# An antibody Fv against an archaeal ATP-cone protein

The target is an ATP-cone domain-containing protein from Candidatus Naiadarchaeales, possibly a single domain of it. The binding site is largely helical, with adjoining loops, and mixes basic, small polar and hydrophobic side chains.

Target sequence: MNVLKRDRSTEAFSSSKLIRGCKRAGCTSTVAKIVAARVRKRAYNRISTSKIRKLAIATIRMYDSRSAKAFAGHKRH

Starting Fv: VH: EVQLLESGGGLVQPGGSLRLSCAASGFTFKDYVMAWVRQAPGKGLEWVSLLLNVPIAAYYADSVKGRFTISRDNSKNTLFLQMNRLRVEDTAVYFCVRVRVGESSSFNLWGRGTLVTVSS VL: DIQMTQSPSTLSASVGDRVTMTCRASQTVNRYLAWYQQKPGKAPKLLIYQADKLESGIPSRFSGSGSGTEFTLTISSLQPDDVATYYCQQEYFDYTFGLGTKVEIK

In silico complex, binder last:
């Protein structure tokens, strides 16, 4: 399954990459695994990174609103 | 009363199998992430497996991957650990654990444990 | 793999003493560190989470500090009920426990 980036290039979906991003925002290992599992379940080929980010924020907010805000504040270039 | 009660431990030969059960009561079982943690006699604690509740997803320590399977039956409020191809090194007390999920993913509710002895 | 090193292995002190034990991680685990108390024949009990947050129902004589690779559990005034083995546990690289510090009364 490929992810559509903001520059219109694609890359393979990476649970590890998403988990690392969640941990950087302050998520526990367990919350990070939940985020990756839920996003992978909802993902489809060429899902945008913007959509993945939206799903991730929504999921983190269910458990830890501080980490959700930190994740949401992280800029992608 | 909130509690976890493990069963199914016992003596088994190397190469054998056992299935552990953990009965949960006093809380809404389906809403919780669950885990197994073990402790070899006179030794420290070792995480064995984690099972997410929504979606269902399983994770394993490298030492048991491919041999152990964690599962749950939410209608019976029961967590399971199927242990295959058991080794002497798997000898331990096995604890069922409820995982807090939030700003901490610490193991905040533990059963009393069930002893598994793998010996010829 | 991450190693968690606890020291000392055994700690003897008198009732009322301030006792301190340490936990070192081989790599940074940020604040993802918990402390557990285990009495003989019993399951572990969570004391401290996120390095320094006290679990509900735990006496305030227990406190935690540290971040990154160095962590400390302190009992401000040791009580007979505190005789136990104490384990640290990190949750940044899955879940790894230290080997424990056994606390005894002289």
């Amino acid at each position: 399954m490929n992810v559509l980036k903001r520059d219109r290039s694609t890359e393979a979906f990476s649970s590890s990459k998403l988990i690392r991003g969640c941990k950087r925002a302050g998520c526990t290992s367990t919350v990070a695994k939940i985020v990756a599992a839920r996003v992978r379940k909802r993902a489809y080929n060429r899902i945008s990174t913007s959509k993945i980010r939206k799903l991730a924020i929504a999921t983190i907010r269910m458990y830890d609103s501080r980490s959700a805000k930190a994740f949401a504040g992280h800029k992608r270039h | 009363e909130v509690q976890l009660l493990e069963s199914g431990g016992g003596l088994v030969q190397p190469g054998g199998s056992l299935r552990l059960s953990c009965a949960a009561s006093g809380f809404t079982f389906k809403d919780y992430v669950m885990a197994w943690v073990r402790q070899a006699p006179g030794k420290g604690l070792e995480w064995v497996s984690l099972l997410l509740n929504v979606p269902i997803a399983a994770y394993y320590a490298d030492s048991v991957k491919g041999r152990f399977t964690i599962s749950r039956d939410n209608s019976k409020n029961t967590l399971f650990l199927q242990m295959n191809r058991l080794r002497v090194e798997d000898t331990a007390v096995y604890f069922c654990v409820r995982v807090r999920v939030g700003e901490s993913s610490s193991f905040n509710l533990w059963g009393r444990g069930t002893l598994v002895t793998v010996s010829s | 793999d991450i190693q968690m090193t606890q020291s000392p292995s055994t700690l003897s002190a008198s009732v009322g003493d301030r006792v301190t034990m340490t936990c070192r991680a081989s790599q940074t685990v940020n604040r993802y560190l918990a402390w557990y108390q285990q009495k003989p024949g019993k399951a572990p009990k969570l004391l401290i989470y996120q390095a320094d947050k006290l679990e509900s129902g735990i006496p305030s004589r227990f406190s935690g500090s540290g971040s990154g690779t160095e962590f400390t559990l302190t009992i401000s005034s040791l009580q007979p009920d505190d005789v136990a083995t104490y384990y640290c546990q990190q949750e940044y690289f899955d879940y790894t426990f230290g080997l424990g510090t056994k606390v005894e009364i002289k």

Numbering runs sequentially along each chain. All structures and binding changes here come from computation, not experiment. Each step mutates the template, the best design so far.

## The rim of the site

Step 1, heavy Y59R/G102R with light R31K, is predicted to destabilize the complex greatly. Heavy Arg102 gains hydrogen bonds to the target backbone at Met62 and Tyr63. However, heavy Arg59 puts a positive charge beside target Lys33, where tyrosine packed, and light Asp94 loses its salt bridge to that lysine. Repulsion plausibly outweighs the gains.

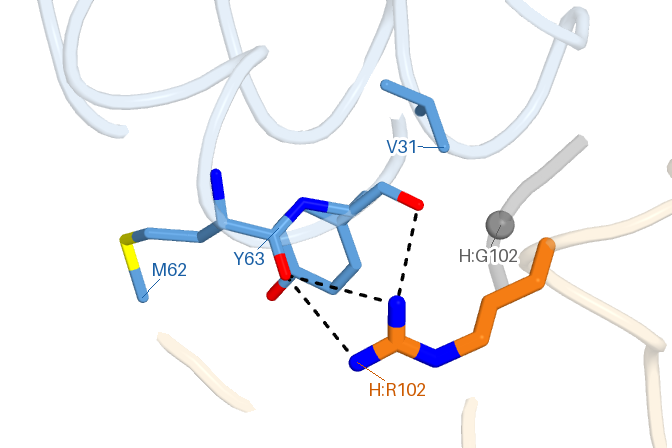
Heavy G102R near target Val31, Met62 and Tyr63, with the old side chain gray, the new one orange and target residues blue. Only one of the repeated predictions is pictured each time, with dashes for its possible hydrogen bonds; the text goes by what most predictions agree on, which may be fewer bonds.

In step 2, heavy V54Y with light Y92F, predicted affinity rises. Heavy Tyr54 keeps the backbone hydrogen bond to target Arg38 and adds packing against Lys41. Light Phe92 gives up a hydrogen bond to target Lys23 but spreads its packing to Gly26 and Cys27. Either ring could account for the gain, and both enter the template.

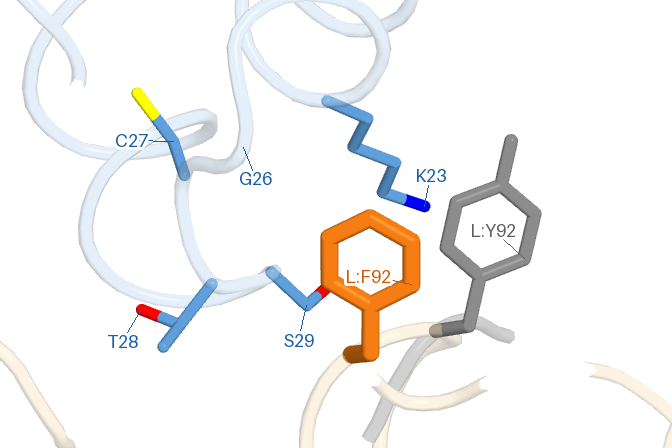
Light Y92F beside target Lys23 and Gly26 through Ser29.

Step 3 combines heavy Y54F/Y59S with light Y95L and is predicted to bind much more weakly. The pose shifts as three tyrosines go. Heavy Phe54 and Ser59 only graze target Arg38 and Lys33, respectively, and light Leu95 cannot replace the hydrogen bond to target Thr30.

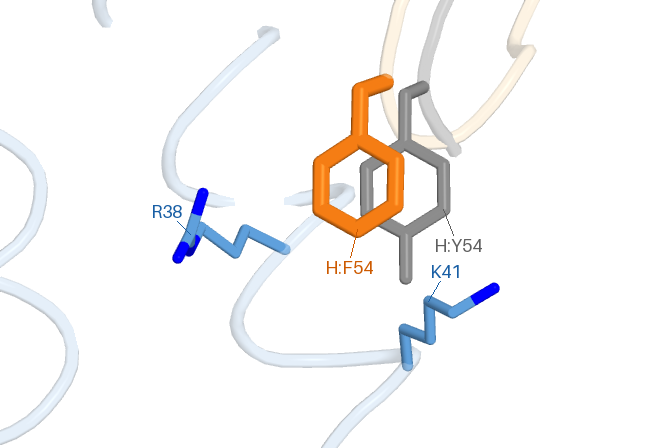
Heavy Y54F with target Arg38 and Lys41.

## The light-chain loops and CDR-H3

With heavy L50F and light F92H/F93T/Y95F in step 4, predicted affinity falls. Heavy Phe50 packs on target Lys33, and light His92 and Thr93 form hydrogen bonds to target Ser29 and Lys23, respectively. These apparently fail to repay the lost packing of light Phe92 and the missing hydroxyl at light 95, which bonded to target Thr30.

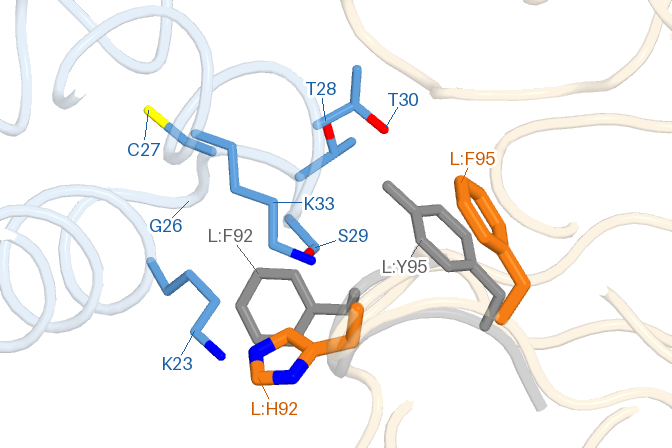
Light F92H/Y95F among target Lys23, Gly26, Ser29, Thr30 and Lys33.

Step 5, heavy I56P/E103G with light Y32R/E91S, is predicted to destabilize the complex severely. Light Arg32 gains a salt bridge to target Asp64 and a hydrogen bond to Ser67, but heavy Gly103 loses the backbone bond to target Tyr63 and the packing on Asp64. Heavy 56 has no steady contact either way, though proline could distort its loop.

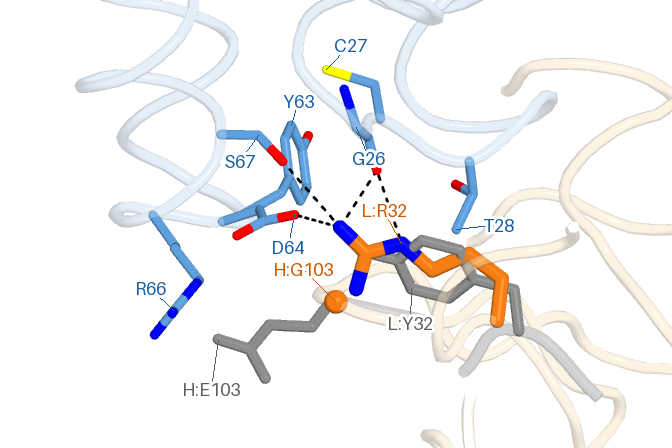
Light Y32R and heavy E103G near target Gly26, Thr28, Tyr63, Asp64 and Ser67.

Step 6 brings heavy Y59Q/E103N and light Y32L/D94N, and predicted affinity drops steeply. Light Leu32 cannot hydrogen-bond to the target's Gly26 backbone as tyrosine did, and light Asn94 reduces the salt bridge with target Lys33 to a neutral hydrogen bond. Heavy Gln59 still packs on that lysine, while heavy Asn103 loses the bond to target Tyr63.

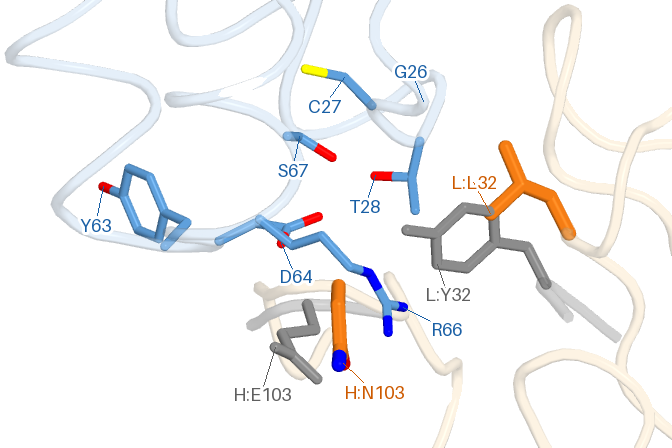
Light Y32L and heavy E103N near target Gly26, Thr28, Tyr63 and Asp64.

Heavy A57V with light N30L/Y32R, step 7, is predicted to stabilize the complex. Heavy Val57 and light Leu30 turn glancing contacts into packing, on target Ala37 and Gly26 respectively. Light Arg32 keeps the bond to the Gly26 backbone and pairs with target Asp64. All three are carried forward, which suggests that arginine alone does not explain step 5.

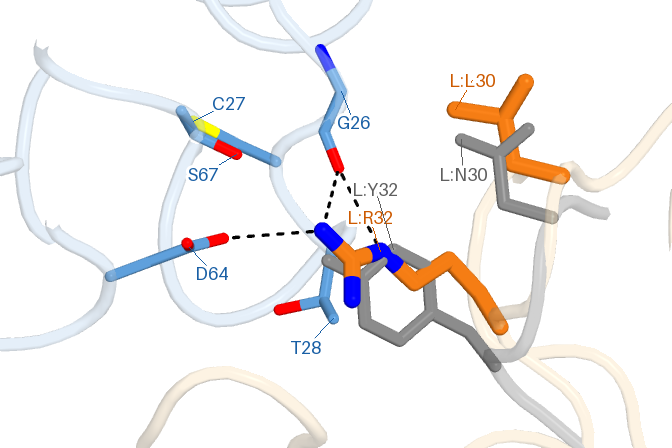
Light Y32R/N30L with target Gly26, Thr28, Asp64 and Ser67.

The step 8 variant, heavy S104G/S106P with light E91S/F93S, is predicted to bind more tightly. Light Ser91 keeps its backbone bond to target Ser29 but stops packing on Thr28, and the other three positions make little or no contact. Heavy Glu103 no longer sits close to the like charge of target Asp64, though it also loses its bond to Tyr63. Less repulsion or a better loop shape may help, but the contacts do not settle it. This becomes the template.

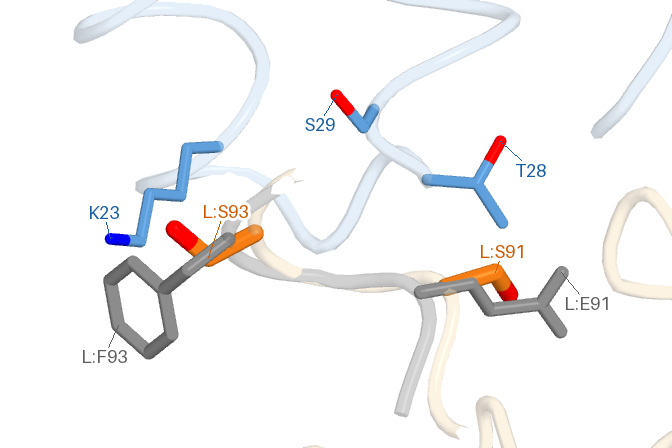
Light E91S/F93S near target Lys23, Thr28 and Ser29.

## The helix face from Thr30 to Lys41

Predicted affinity falls sharply with heavy Y54R/P55V/Y59R in step 9. No reliable pose emerges, so the new contacts are unknown. The original residues packed along target Lys33, Ala37, Arg38 and Lys41, a basic face likely to repel two added arginines.

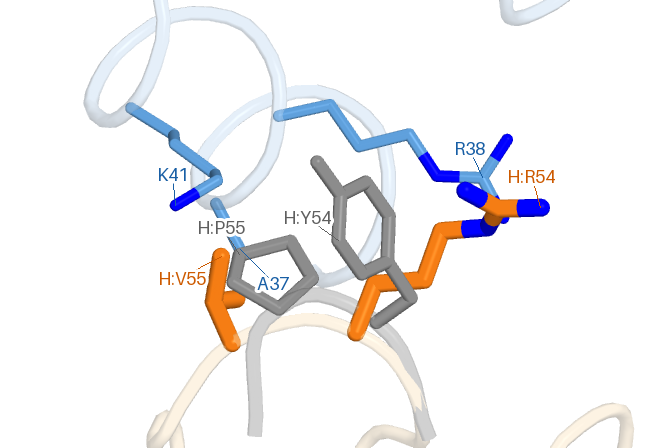
Heavy Y54R/P55V, overlaid on the template's pose, with target Ala37, Arg38 and Lys41.

Step 10, heavy Y59F/S105Y with light S91H, is predicted to bind far more weakly, and its placement is uncertain. In the template, heavy Ser105 and light Ser91 hydrogen-bond to target Thr28 and Ser29, respectively, so rings may crowd this spot. The effect of removing the hydroxyl from heavy Tyr59 cannot be separated out.

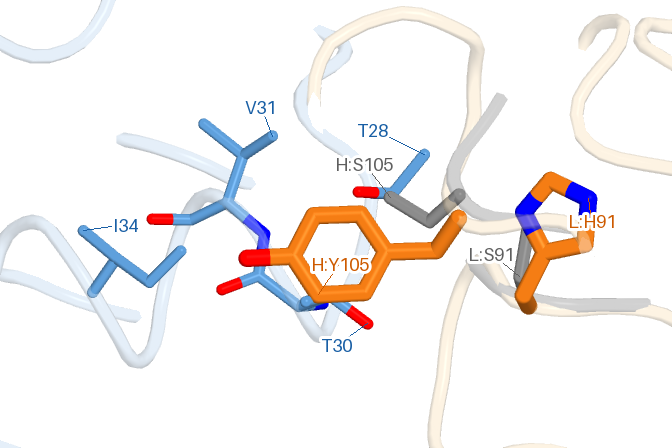
Heavy S105Y and light S91H, overlaid on the template's pose, near target Thr28, Thr30, Val31 and Ile34.

Heavy L52W with light F92L/Y95I, step 11, is predicted to destabilize the complex strongly. The model gives no trustworthy arrangement. Tryptophan may be too large where heavy Leu52 meets target Ile34, and the light chain loses two rings, along with the hydroxyl that bonded to target Thr30.

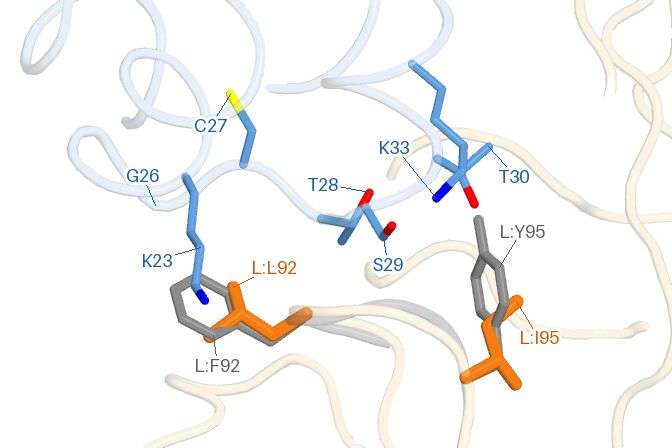
Light F92L/Y95I, overlaid on the template's pose, near target Lys23, Gly26, Ser29 and Thr30.

For step 12, heavy P55N/Y59H/V101G with light F92L, predicted affinity is much lower, and the pose is again unresolved. All four original residues packed on the target. Glycine in particular leaves no side chain where heavy Val101 met target Thr30, Ile34 and Tyr63.

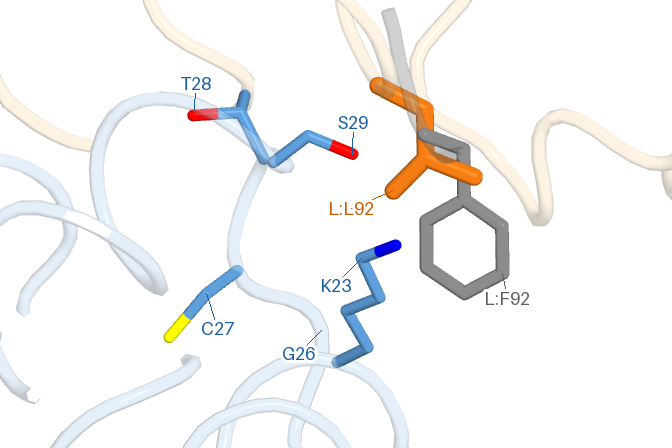
Light F92L with target Lys23 and Gly26 through Ser29.

## Around Asp64 and the center of the site

Step 13, heavy E103H with light R32K, leaves predicted affinity about level, and the template stays. Light Lys32 loses the bond to target Ser67 but preserves the Gly26 bond, the Thr28 packing and the Asp64 salt bridge, suggesting that either cation serves. Heavy 103 only brushes target Tyr63, before and after.

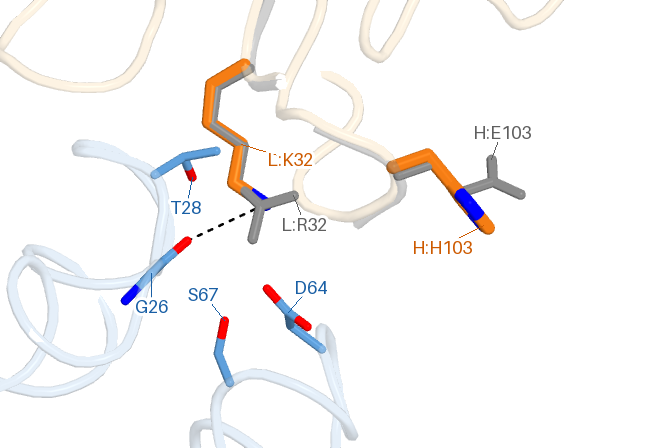
Light R32K and heavy E103H near target Gly26, Thr28, Asp64 and Ser67.

In step 14, heavy L52Y with light R32Q is predicted to bind much more weakly. Light Gln32 still reaches target Gly26 and Thr28 but loses Asp64 and Ser67. Set beside lysine, this points to the value of the charge. Heavy Tyr52 may share responsibility: it adds contacts with target Thr30 and Lys33, but heavy Val101 comes off target Ile34.

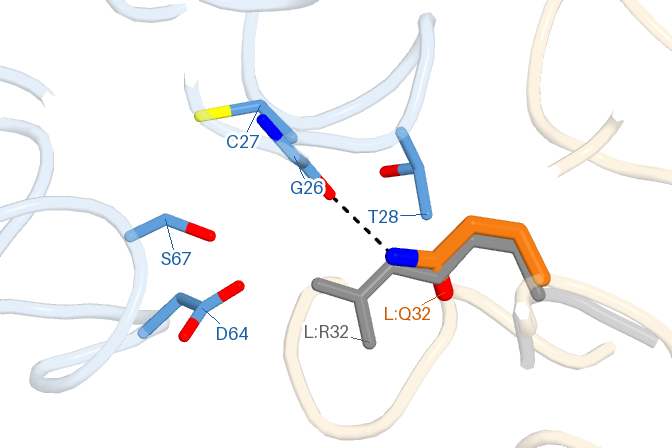
Light R32Q with target Gly26, Thr28, Asp64 and Ser67.

Step 15, heavy L52N/V57L, is predicted to destabilize the complex. The Fv adopts a different pose, with heavy Leu57 against target Arg42 and Ala58 and heavy Asn52 hardly engaged. The former hydrophobic contacts with target Ile34 and Ala37 may help position the antibody.

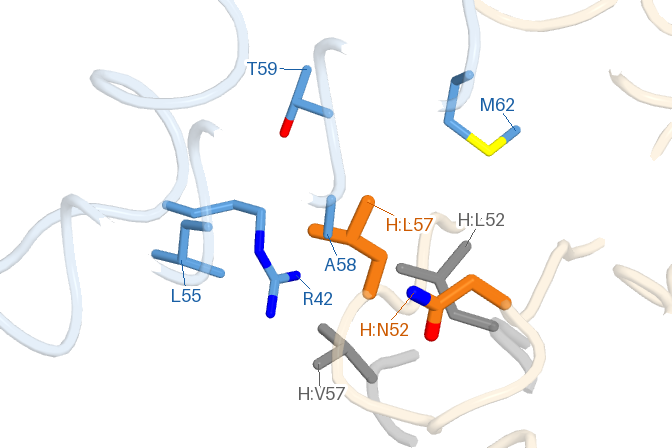
Heavy V57L/L52N, with the template overlaid on the new pose, near target Arg42, Leu55, Ala58, Thr59 and Met62.

Predicted affinity falls in step 16, heavy G102K/S105D with light Y95P. Heavy Lys102 packs on target Tyr63, and heavy Asp105 hydrogen-bonds to target Thr30 as well as Thr28. Light Pro95, however, abandons the tyrosine's contacts with target Ser29 and Thr30, and light Asp94 loses its backbone bond to Ser29. These losses probably dominate.

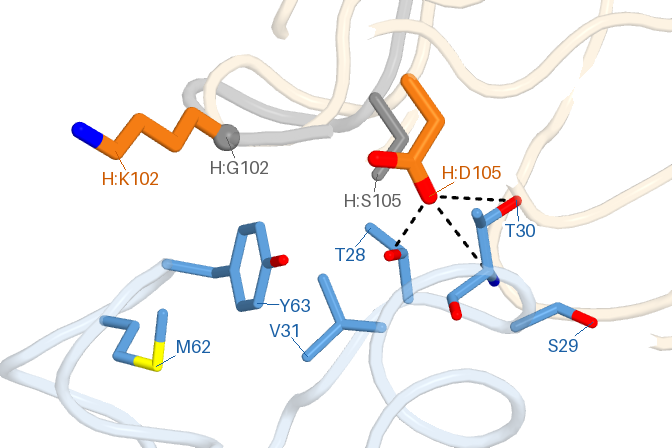
Heavy S105D/G102K near target Thr28, Thr30, Met62 and Tyr63.

## What the target asks of a binder

The best design is the step 8 template, which carries heavy V54Y/A57V/S104G/S106P and light N30L/Y32R/E91S/Y92F/F93S. Its interface is modelled with confidence, and it is predicted to bind far more tightly than the starting Fv.

Final Fv: VH: EVQLLESGGGLVQPGGSLRLSCAASGFTFKDYVMAWVRQAPGKGLEWVSLLLNYPIVAYYADSVKGRFTISRDNSKNTLFLQMNRLRVEDTAVYFCVRVRVGEGSPFNLWGRGTLVTVSS VL: DIQMTQSPSTLSASVGDRVTMTCRASQTVLRRLAWYQQKPGKAPKLLIYQADKLESGIPSRFSGSGSGTEFTLTISSLQPDDVATYYCQQSFSDYTFGLGTKVEIK

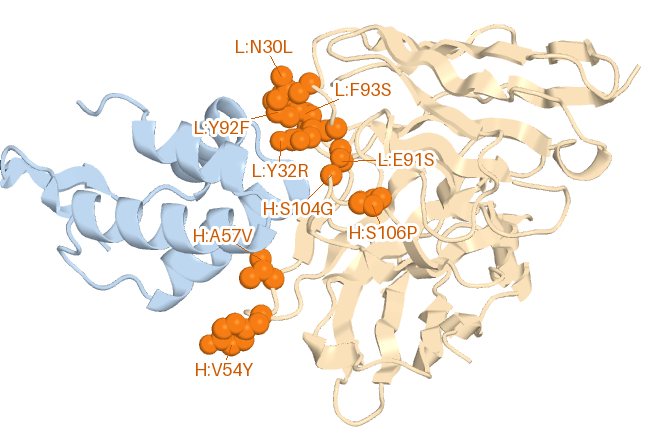
The final complex, with the target pale blue, the binder pale orange and side chains that differ from the start as orange spheres.

Because mutations come in groups, individual preferences remain inferences. Along the target helix, the predictions favor hydrophobic packing: heavy Leu52 and Val101 on Ile34, heavy Pro55 and Val57 on Ala37, and heavy Tyr54 and Tyr59 against Lys41 and Lys33.

Around target Gly26 to Thr30, they favor light Leu30 and Phe92 for packing, small serines at light 91 and heavy 105, and light Tyr95 with its hydroxyl on Thr30. They also favor complementary charges, with arginine or lysine at light 32 for target Asp64 and aspartate at light 94 for target Lys33.

The predictions argue against cations facing the basic helix, rings at heavy 52 or in place of those serines, and loss of either salt bridge. Every variant that replaces heavy Tyr59 or light Tyr95 is predicted to bind more weakly, even when it gains hydrogen bonds elsewhere.